The surface this nanobody covers on its target, a DUF2325 domain-containing protein from Clostridia, is an exposed beta strand together with the loop and helix end that lead into it. Every structure and binding effect described here is computed, and none comes from an experiment.

Target sequence: MSVVIIGGLDRMNSHYKNICKKHGCKSKVFTQPPANFQNQIGNPDLIVVFTKTVAHKMLDVATLKAQRTGTAIKYCHSSSSGALDEVLSEHLAC

Starting nanobody: QVQLQESGGGLVQAGGSLRLSCAASGNLSHIESMGWYRQAPGKERELVASIDTDGPTQYADSVKGRFTISRDNAKNTVYLQMNSLKPEDTAVYYCAAWKQLSYSPYYPSYFILFYWGQGTQVTVSS

The predicted pose of the binder on its target:
Amino acid sequence: MSVVIIGGLDRMNSHYKNICKKHGCKSKVFTQPPANFQNQIGNPDLIVVFTKTVAHKMLDVATLKAQRTGTAIKYCHSSSSGALDEVLSEHLAC
Amino acid sequence: QVQLQESGGGLVQAGGSLRLSCAASGNLSHIESMGWYRQAPGKERELVASIDTDGPTQYADSVKGRFTISRDNAKNTVYLQMNSLKPEDTAVYYCAAWKQLSYSPYYPSYFILFYWGQGTQVTVSS
Repeated sequence: MSVVIIGGLDRMNSHYKNICKKHGCKSKVFTQPPANFQNQIGNPDLIVVFTKTVAHKMLDVATLKAQRTGTAIKYCHSSSSGALDEVLSEHLAC
Repeated sequence: QVQLQESGGGLVQAGGSLRLSCAASGNLSHIESMGWYRQAPGKERELVASIDTDGPTQYADSVKGRFTISRDNAKNTVYLQMNSLKPEDTAVYYCAAWKQLSYSPYYPSYFILFYWGQGTQVTVSS
């Protein structure tokens, strides 16, 4: 399963990736908007947006991409390791 | 929880028409929108048309004026009338249903949840 994480804290990048790896997920983490962000999202199985720490532009791009391609998207206020762990546990429990 | 069953796909000549149907069953209380996505080999899945519970519709630019989405609320069925079909419309067409959540930074989380049919092949020959 592939996961794209959008927002969060720069210092947490490796922690987010490790949590995804713990759940058997491949991940990309975008804490800052890269050039050509829309294309770099790709076609993940899940998008997680950390709404407290996300640039407004990135939130909008992610939401439109999810709608356009029918990609599952979860919005999470907290950007902690525990919050991500809970989101992934909930999603994979299905 | 939600089951979607497509029908109406097939082979048609360019310029022809097809009508796709999608019957929804199960717990539909969370569903705010239904629609059709399509995926051609080697391409990204894309929204074709959607219809919200209260009526508003959306269409991909590539199908505007040619495709019409409609809903029969009594039958919980969504239809896609596809006219003036072109070879580039060839794809597997998927019915989808989803709950569209409003953005709210004040609450801990919310999400867009998708339910999918199995897909029906539409092939448009030149």

Residues are numbered sequentially along each chain, not by an antibody scheme. At the start, the binder's CDR3 loop lies along the strand, with P108, Y110 and I112 making backbone hydrogen bonds to target H77, Y75 and I73. Binder framework residues Y37, R45, L47 and W116 meet the target from Q67 to G70, and binder E44 forms a salt bridge with target K65. Each design is compared with the parent sequence, meaning the best one so far.

The first design combines P108G and F111V in CDR3, changing the proline that bonds to target H77 and a phenylalanine that rests against target K74. Predicted affinity declines from that of the parent sequence. No reliable pose emerges, so the new contacts are unknown. Glycine may make the loop more flexible, but the effects of the two edits cannot be separated.

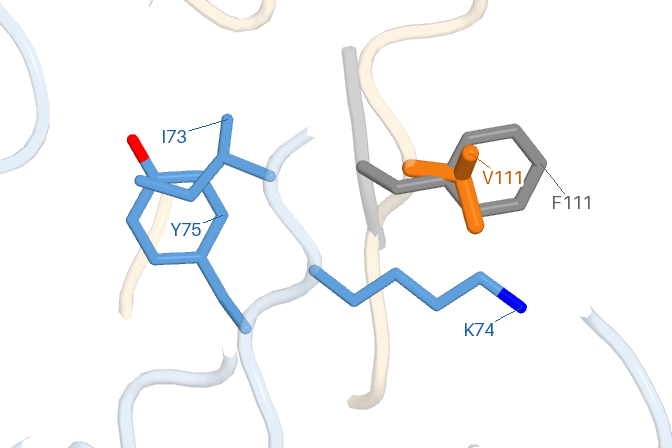
F111V beside target I73, K74 and Y75, with the old side chain gray, the new one orange and target residues blue. Dashes in these pictures mark polar contacts in a single prediction; the text counts only contacts that most of the models share.

Design 2 pairs Y106R with F111E. Binder Y106, also in CDR3, has no steady partner, while F111 lies against target K74. The predicted consequence is greatly strengthened binding, and both edits enter the parent sequence. R106 forms a salt bridge with target E86. E111 keeps the packing on K74 and adds a salt bridge to it and a hydrogen bond to target H91. Nearby, binder S104 and Y107 gain contacts with target E86 and G82. Complementary charges probably help, though neither edit can be credited alone.

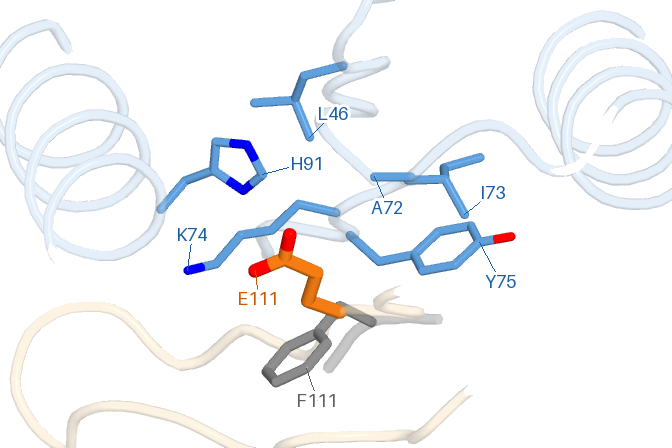
F111E among target L46, A72, I73, K74, Y75 and H91.

Design 3 makes the single edit Y103G, removing a CDR3 ring that leans on target K74 and E90. The computed effect on binding is unfavorable. G103 has no steady contact, the pose shifts, and binder S104 loses its bond to target E86 while Y107 leaves target G82 and A83. In this sequence, the tyrosine seems to help position the loop.

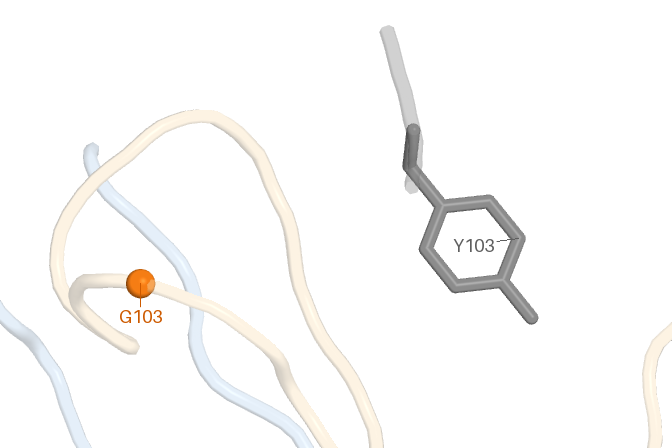
Y103G, with the old binder laid onto the new pose and no target residue near enough to draw.

Design 4 joins P108G to L113K. Binder P108 bonds to the backbone of target H77, and L113, in CDR3, only grazes target H91. Together the edits are predicted to make the nanobody bind far worse. G108 keeps the bond and binder Y107 gains backbone bonds to target H77 and S78, but K113 finds no steady partner and binder S109 comes off target K74. A looser loop or a positive charge near K74 may outweigh the added bonds.

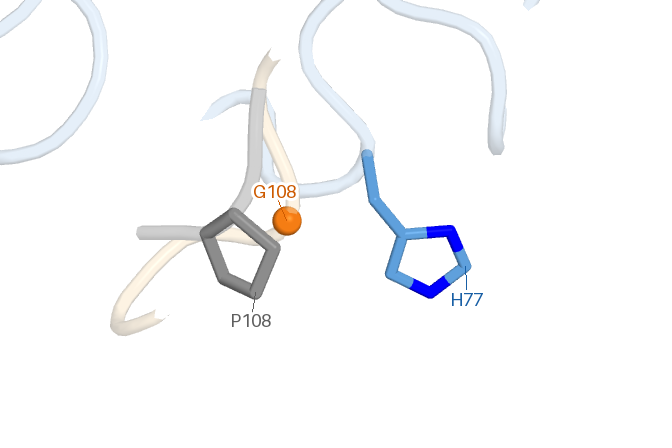
P108G next to target H77.

In design 5, Y110R replaces a CDR3 tyrosine that both bonds to the backbone of target Y75 and packs against it. The modeled complex appears less stable than that of the parent sequence. R110 retains only the backbone bond, and binder Y103, S104 and Y107 lose contacts with target E90, E86 and G82. A long, charged side chain here may unsettle the preceding part of the loop.

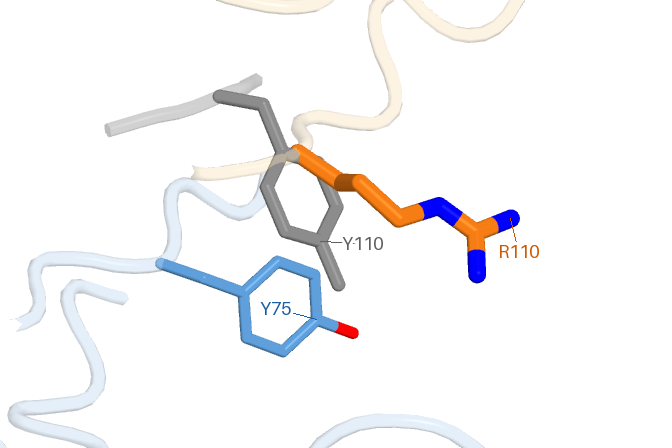
Y110R next to target Y75.

Design 6 carries Y110S and F114S, exchanging the CDR3 rings that cover target Y75 and target G70 and T71 for small polar groups. Modeling suggests that the pair loosens binding greatly. The binder cannot be placed with confidence, so lost nonpolar packing is only a plausible explanation.

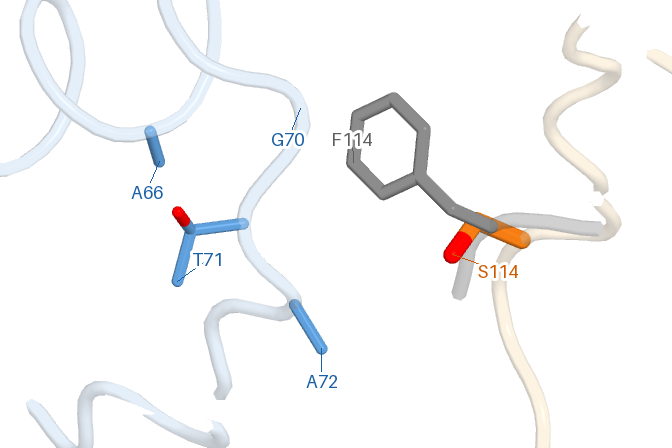
F114S, laid onto the earlier design's pose, with target A66, G70, T71 and A72.

Design 7 changes only the ring over target G70 and T71, through F114V. Predicted affinity falls steeply. V114 reaches G70 but not T71, and binder R45 loses its hydrogen bond to the G70 backbone. Binder S109 also trades packing on target K74 for a hydrogen bond. Valine is hydrophobic, but it is probably too short to cover this target loop as a ring does.

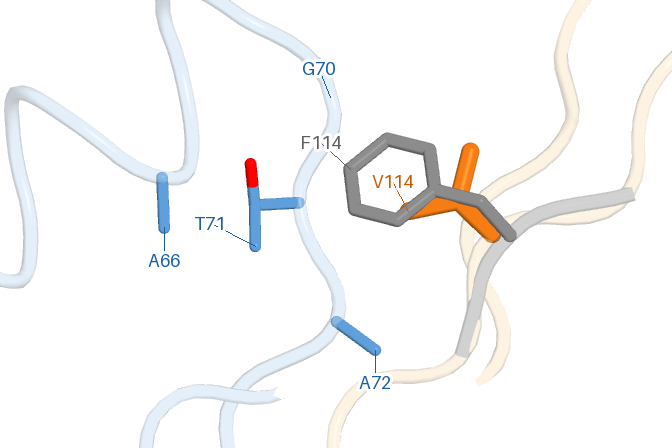
F114V facing target A66, G70, T71 and A72.

Design 8 applies Y110I and F114Y to the residues lying on target Y75 and on target G70 and T71. The expected consequence is stronger binding, and both edits are carried forward. Y114 spans G70, T71 and A72. I110 keeps the backbone bond to Y75 without the side-chain packing, and binder P108 loses its bond to target H77. The wider reach of Y114 may help, as may isoleucine's preference for strand geometry. Either way, position 110 can do without a ring in this setting.

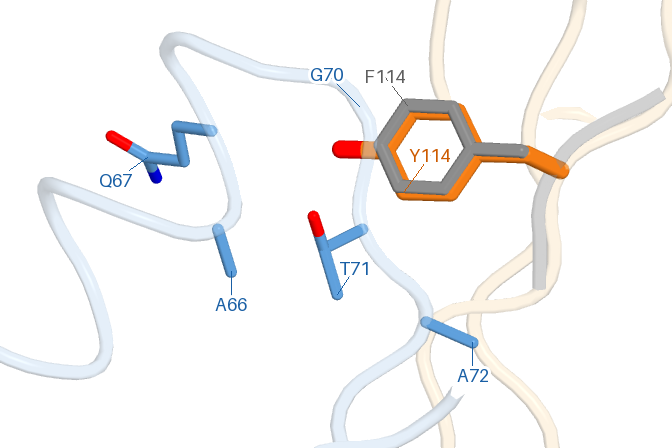
F114Y with target A66, Q67, G70, T71 and A72.

Design 9 introduces S104P and I112L in CDR3. Binder S104 hydrogen-bonds to target E86, and I112 meets target I73 through both backbone and side chain. The computed call on binding is strongly unfavorable. There is no dependable pose to explain it, although proline removes a hydroxyl and restricts the backbone, and leucine favors strands less than isoleucine does.

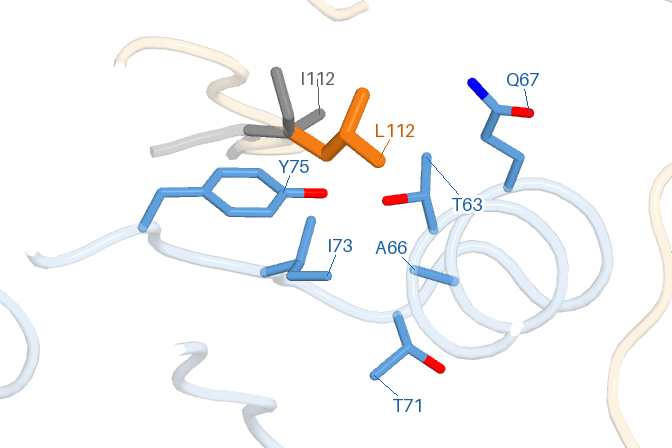
I112L among target T63, A66, Q67, T71, I73 and Y75.

Design 10 combines Y103F, at the ring touching target K74 and E90, with Y114S, at the ring spanning target G70 to A72. The nanobody is predicted to bind much worse, and its placement is uncertain. The valine result makes loss of the ring at 114 the likelier cause, though a cost from Y103F is not excluded.

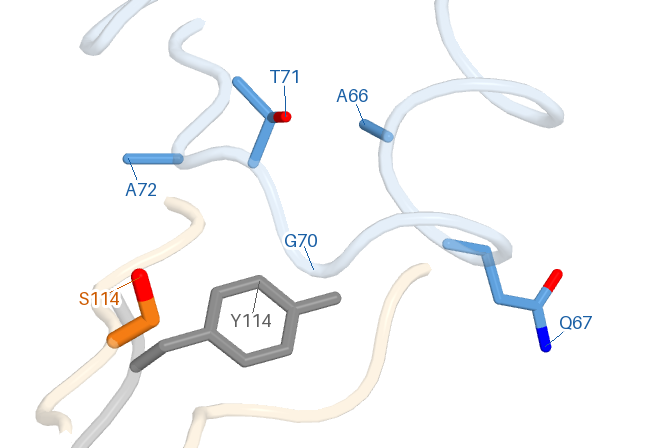
Y114S with target A66, Q67, G70, T71 and A72.

Design 11 makes Y103G in the parent sequence that now holds I110 and Y114, where Y103 still rests on target K74 and E90. The modeled complex appears more stable, and the edit is kept. G103 merely brushes E90, but the backbone of binder S104 now hydrogen-bonds to that glutamate, and binder P108 regains its bond to target H77. Glycine may let the loop settle closer here. The same edit shifts the pose and does harm in design 3, so its effect depends on the surrounding sequence.

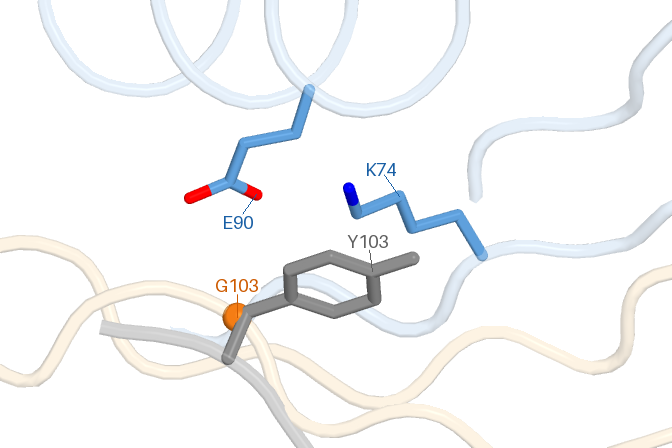
Y103G near target K74 and E90.

In design 12, S109G removes a small CDR3 side chain tucked against target K74 and C76. The modeled complex suggests much looser binding. G109 only skims target Y75 and C76. Binder I110 gains packing on Y75, but S104 loses its bond to target E90 and L113 leaves target C94. Serine probably fills a small space while limiting the loop's motion.

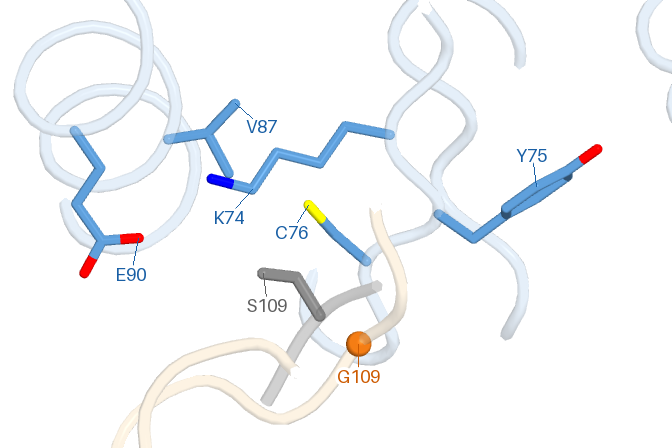
S109G with target K74, Y75, C76, V87 and E90.

Design 13 edits two neighbors, I112L and L113Q, which contact target I73 and C94 respectively. Predicted affinity drops sharply. L112 keeps both the backbone bond and the packing with I73, whereas Q113 has no lasting contact and binder Y114 slips off target A72. Losing a hydrophobic side chain at 113 may be the cost, but the changed shape at 112 could contribute.

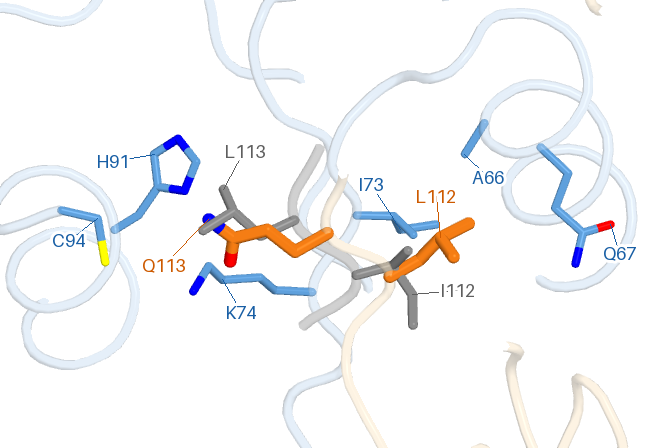
I112L and L113Q with target A66, Q67, I73, K74, H91 and C94.

Design 14 brings together S104W and E111P. Binder S104 bonds through its backbone to target E90, and E111 engages target K74 and H91. The predicted consequence is severely weakened binding. The pose shifts: W104 lands on target T51 and L59, P111 meets target Q67 and I73, and binder Y107 moves from target G82, A83 and E86 to L59 and D60. Proline within the paired strand, or tryptophan's bulk, may be incompatible with the earlier alignment.

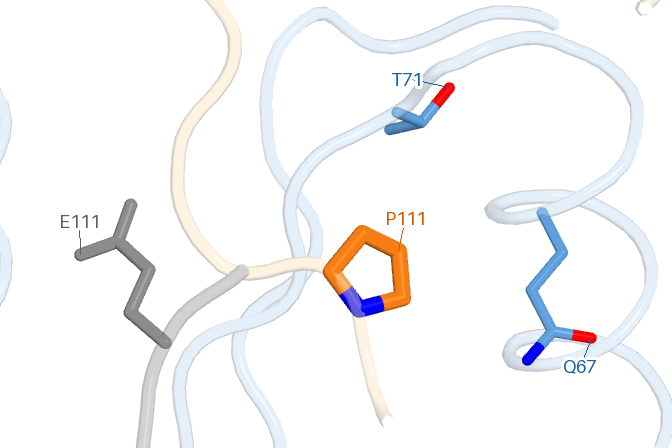
E111P with target Q67 and T71, the old binder laid onto the new pose.

Design 15 has Y107W and Y114S. In CDR3, Y107 sits on the target helix at G82, A83 and E86, and Y114 covers target G70 to A72. The computed effect on binding is highly unfavorable, with no trustworthy pose. Every design with serine at 114 has fared badly, so this says little about tryptophan at 107.

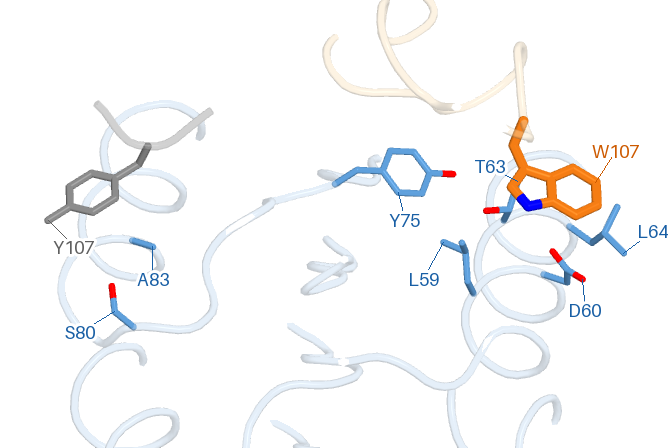
Y107W, laid onto the earlier design's pose, with target L59, D60, T63, L64, Y75, S80 and A83.

Design 16 takes S104P alone, at the serine whose backbone bonds to target E90. The edit is expected to make the nanobody bind worse. P104 packs against target E86 and E90, but the hydrogen bond is gone, as is binder L113's contact with target C94. Proline has no backbone NH to offer a carboxylate, which may account for the loss.

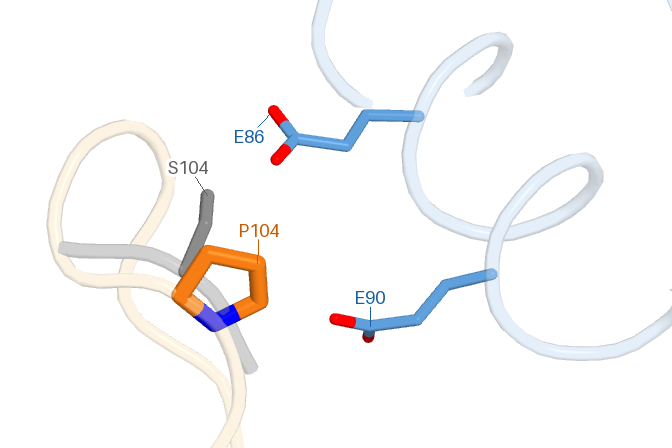
S104P beside target E86 and E90.

Design 17 couples L101G, at a CDR3 residue without steady target contact, with I112L, at the partner of target I73. The complex is predicted to be far less stable, and its pose is too uncertain to read contacts from. I112L recurs in poor designs but is never isolated, and L101 might support the loop from within.

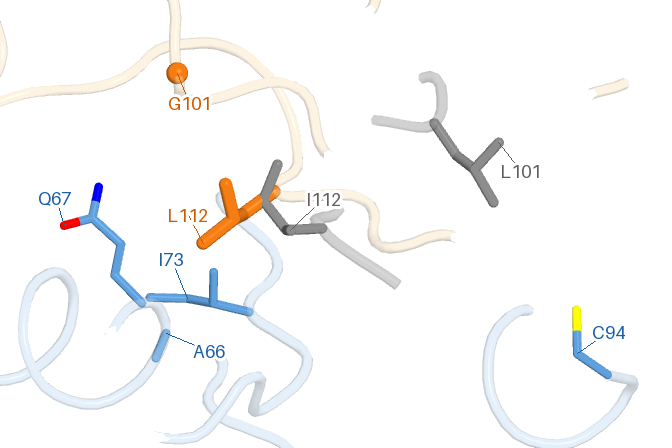
I112L and L101G with target A66, Q67, I73 and C94.

Design 18 combines D54Y in CDR2 with E111L. Binder D54 has no steady target contact, while E111 forms a salt bridge with target K74 and a hydrogen bond with H91. The modeled complex suggests about the same binding, and the parent sequence stays. Y54 gains no partner. L111 still packs on K74 but gives up the polar bonds, and binder L113 and Y114 lose target C94 and A72. The contacts do not explain the even result. Leucine's nonpolar packing may compensate, or D54Y may act indirectly.

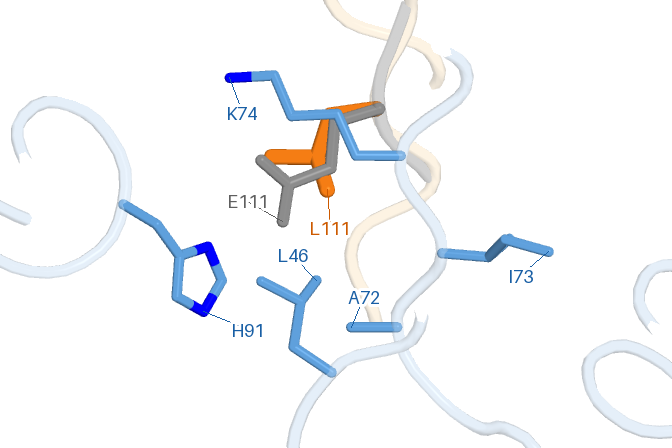
E111L among target L46, A72, I73, K74 and H91.

The best overall is design 11, which carries Y103G, Y106R, Y110I, F111E and F114Y. It is predicted to bind far better than the starting nanobody, with a confidently modeled interface.

Final sequence: QVQLQESGGGLVQAGGSLRLSCAASGNLSHIESMGWYRQAPGKERELVASIDTDGPTQYADSVKGRFTISRDNAKNTVYLQMNSLKPEDTAVYYCAAWKQLSGSPRYPSIEILYYWGQGTQVTVSS

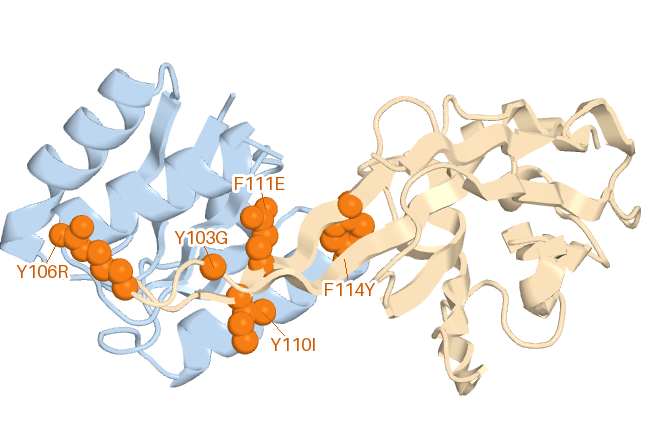
The whole final complex, with the target pale blue, the binder pale orange and side chains that differ from the start as orange spheres.

The predictions favor a binder whose CDR3 backbone pairs with target H77, Y75 and I73 through positions 108, 110 and 112, while framework Y37, E44, R45, L47 and W116 hold the adjoining helix end and loop. Along that stretch they favor serine at 109 against target K74 and C76, and an aromatic ring at 114 over target G70 to A72, with Y114 alongside I110 the best combination seen. Binder P108 and the hydrophobic I112 and L113 are worth retaining, although the evidence comes only from paired edits. Glutamate at 111 complements target K74 and H91, but leucine is tolerated in the company of D54Y, so the salt bridge does not appear essential.

At the target helix from G82 to E90, the favored arrangement has binder Y107 lying on the surface and the backbone at 104 free to bond to E90. Glycine at 103 helps only in the sequence carrying I110 and Y114. Binder R106 arrives with a large predicted gain, but its salt bridge is not among the final contacts, so its own value is uncertain. The predictions argue against a small side chain at 114, glycine at 109, arginine at 110 and proline at 104, and more tentatively against proline at 111, leucine at 112 and polar residues at 113.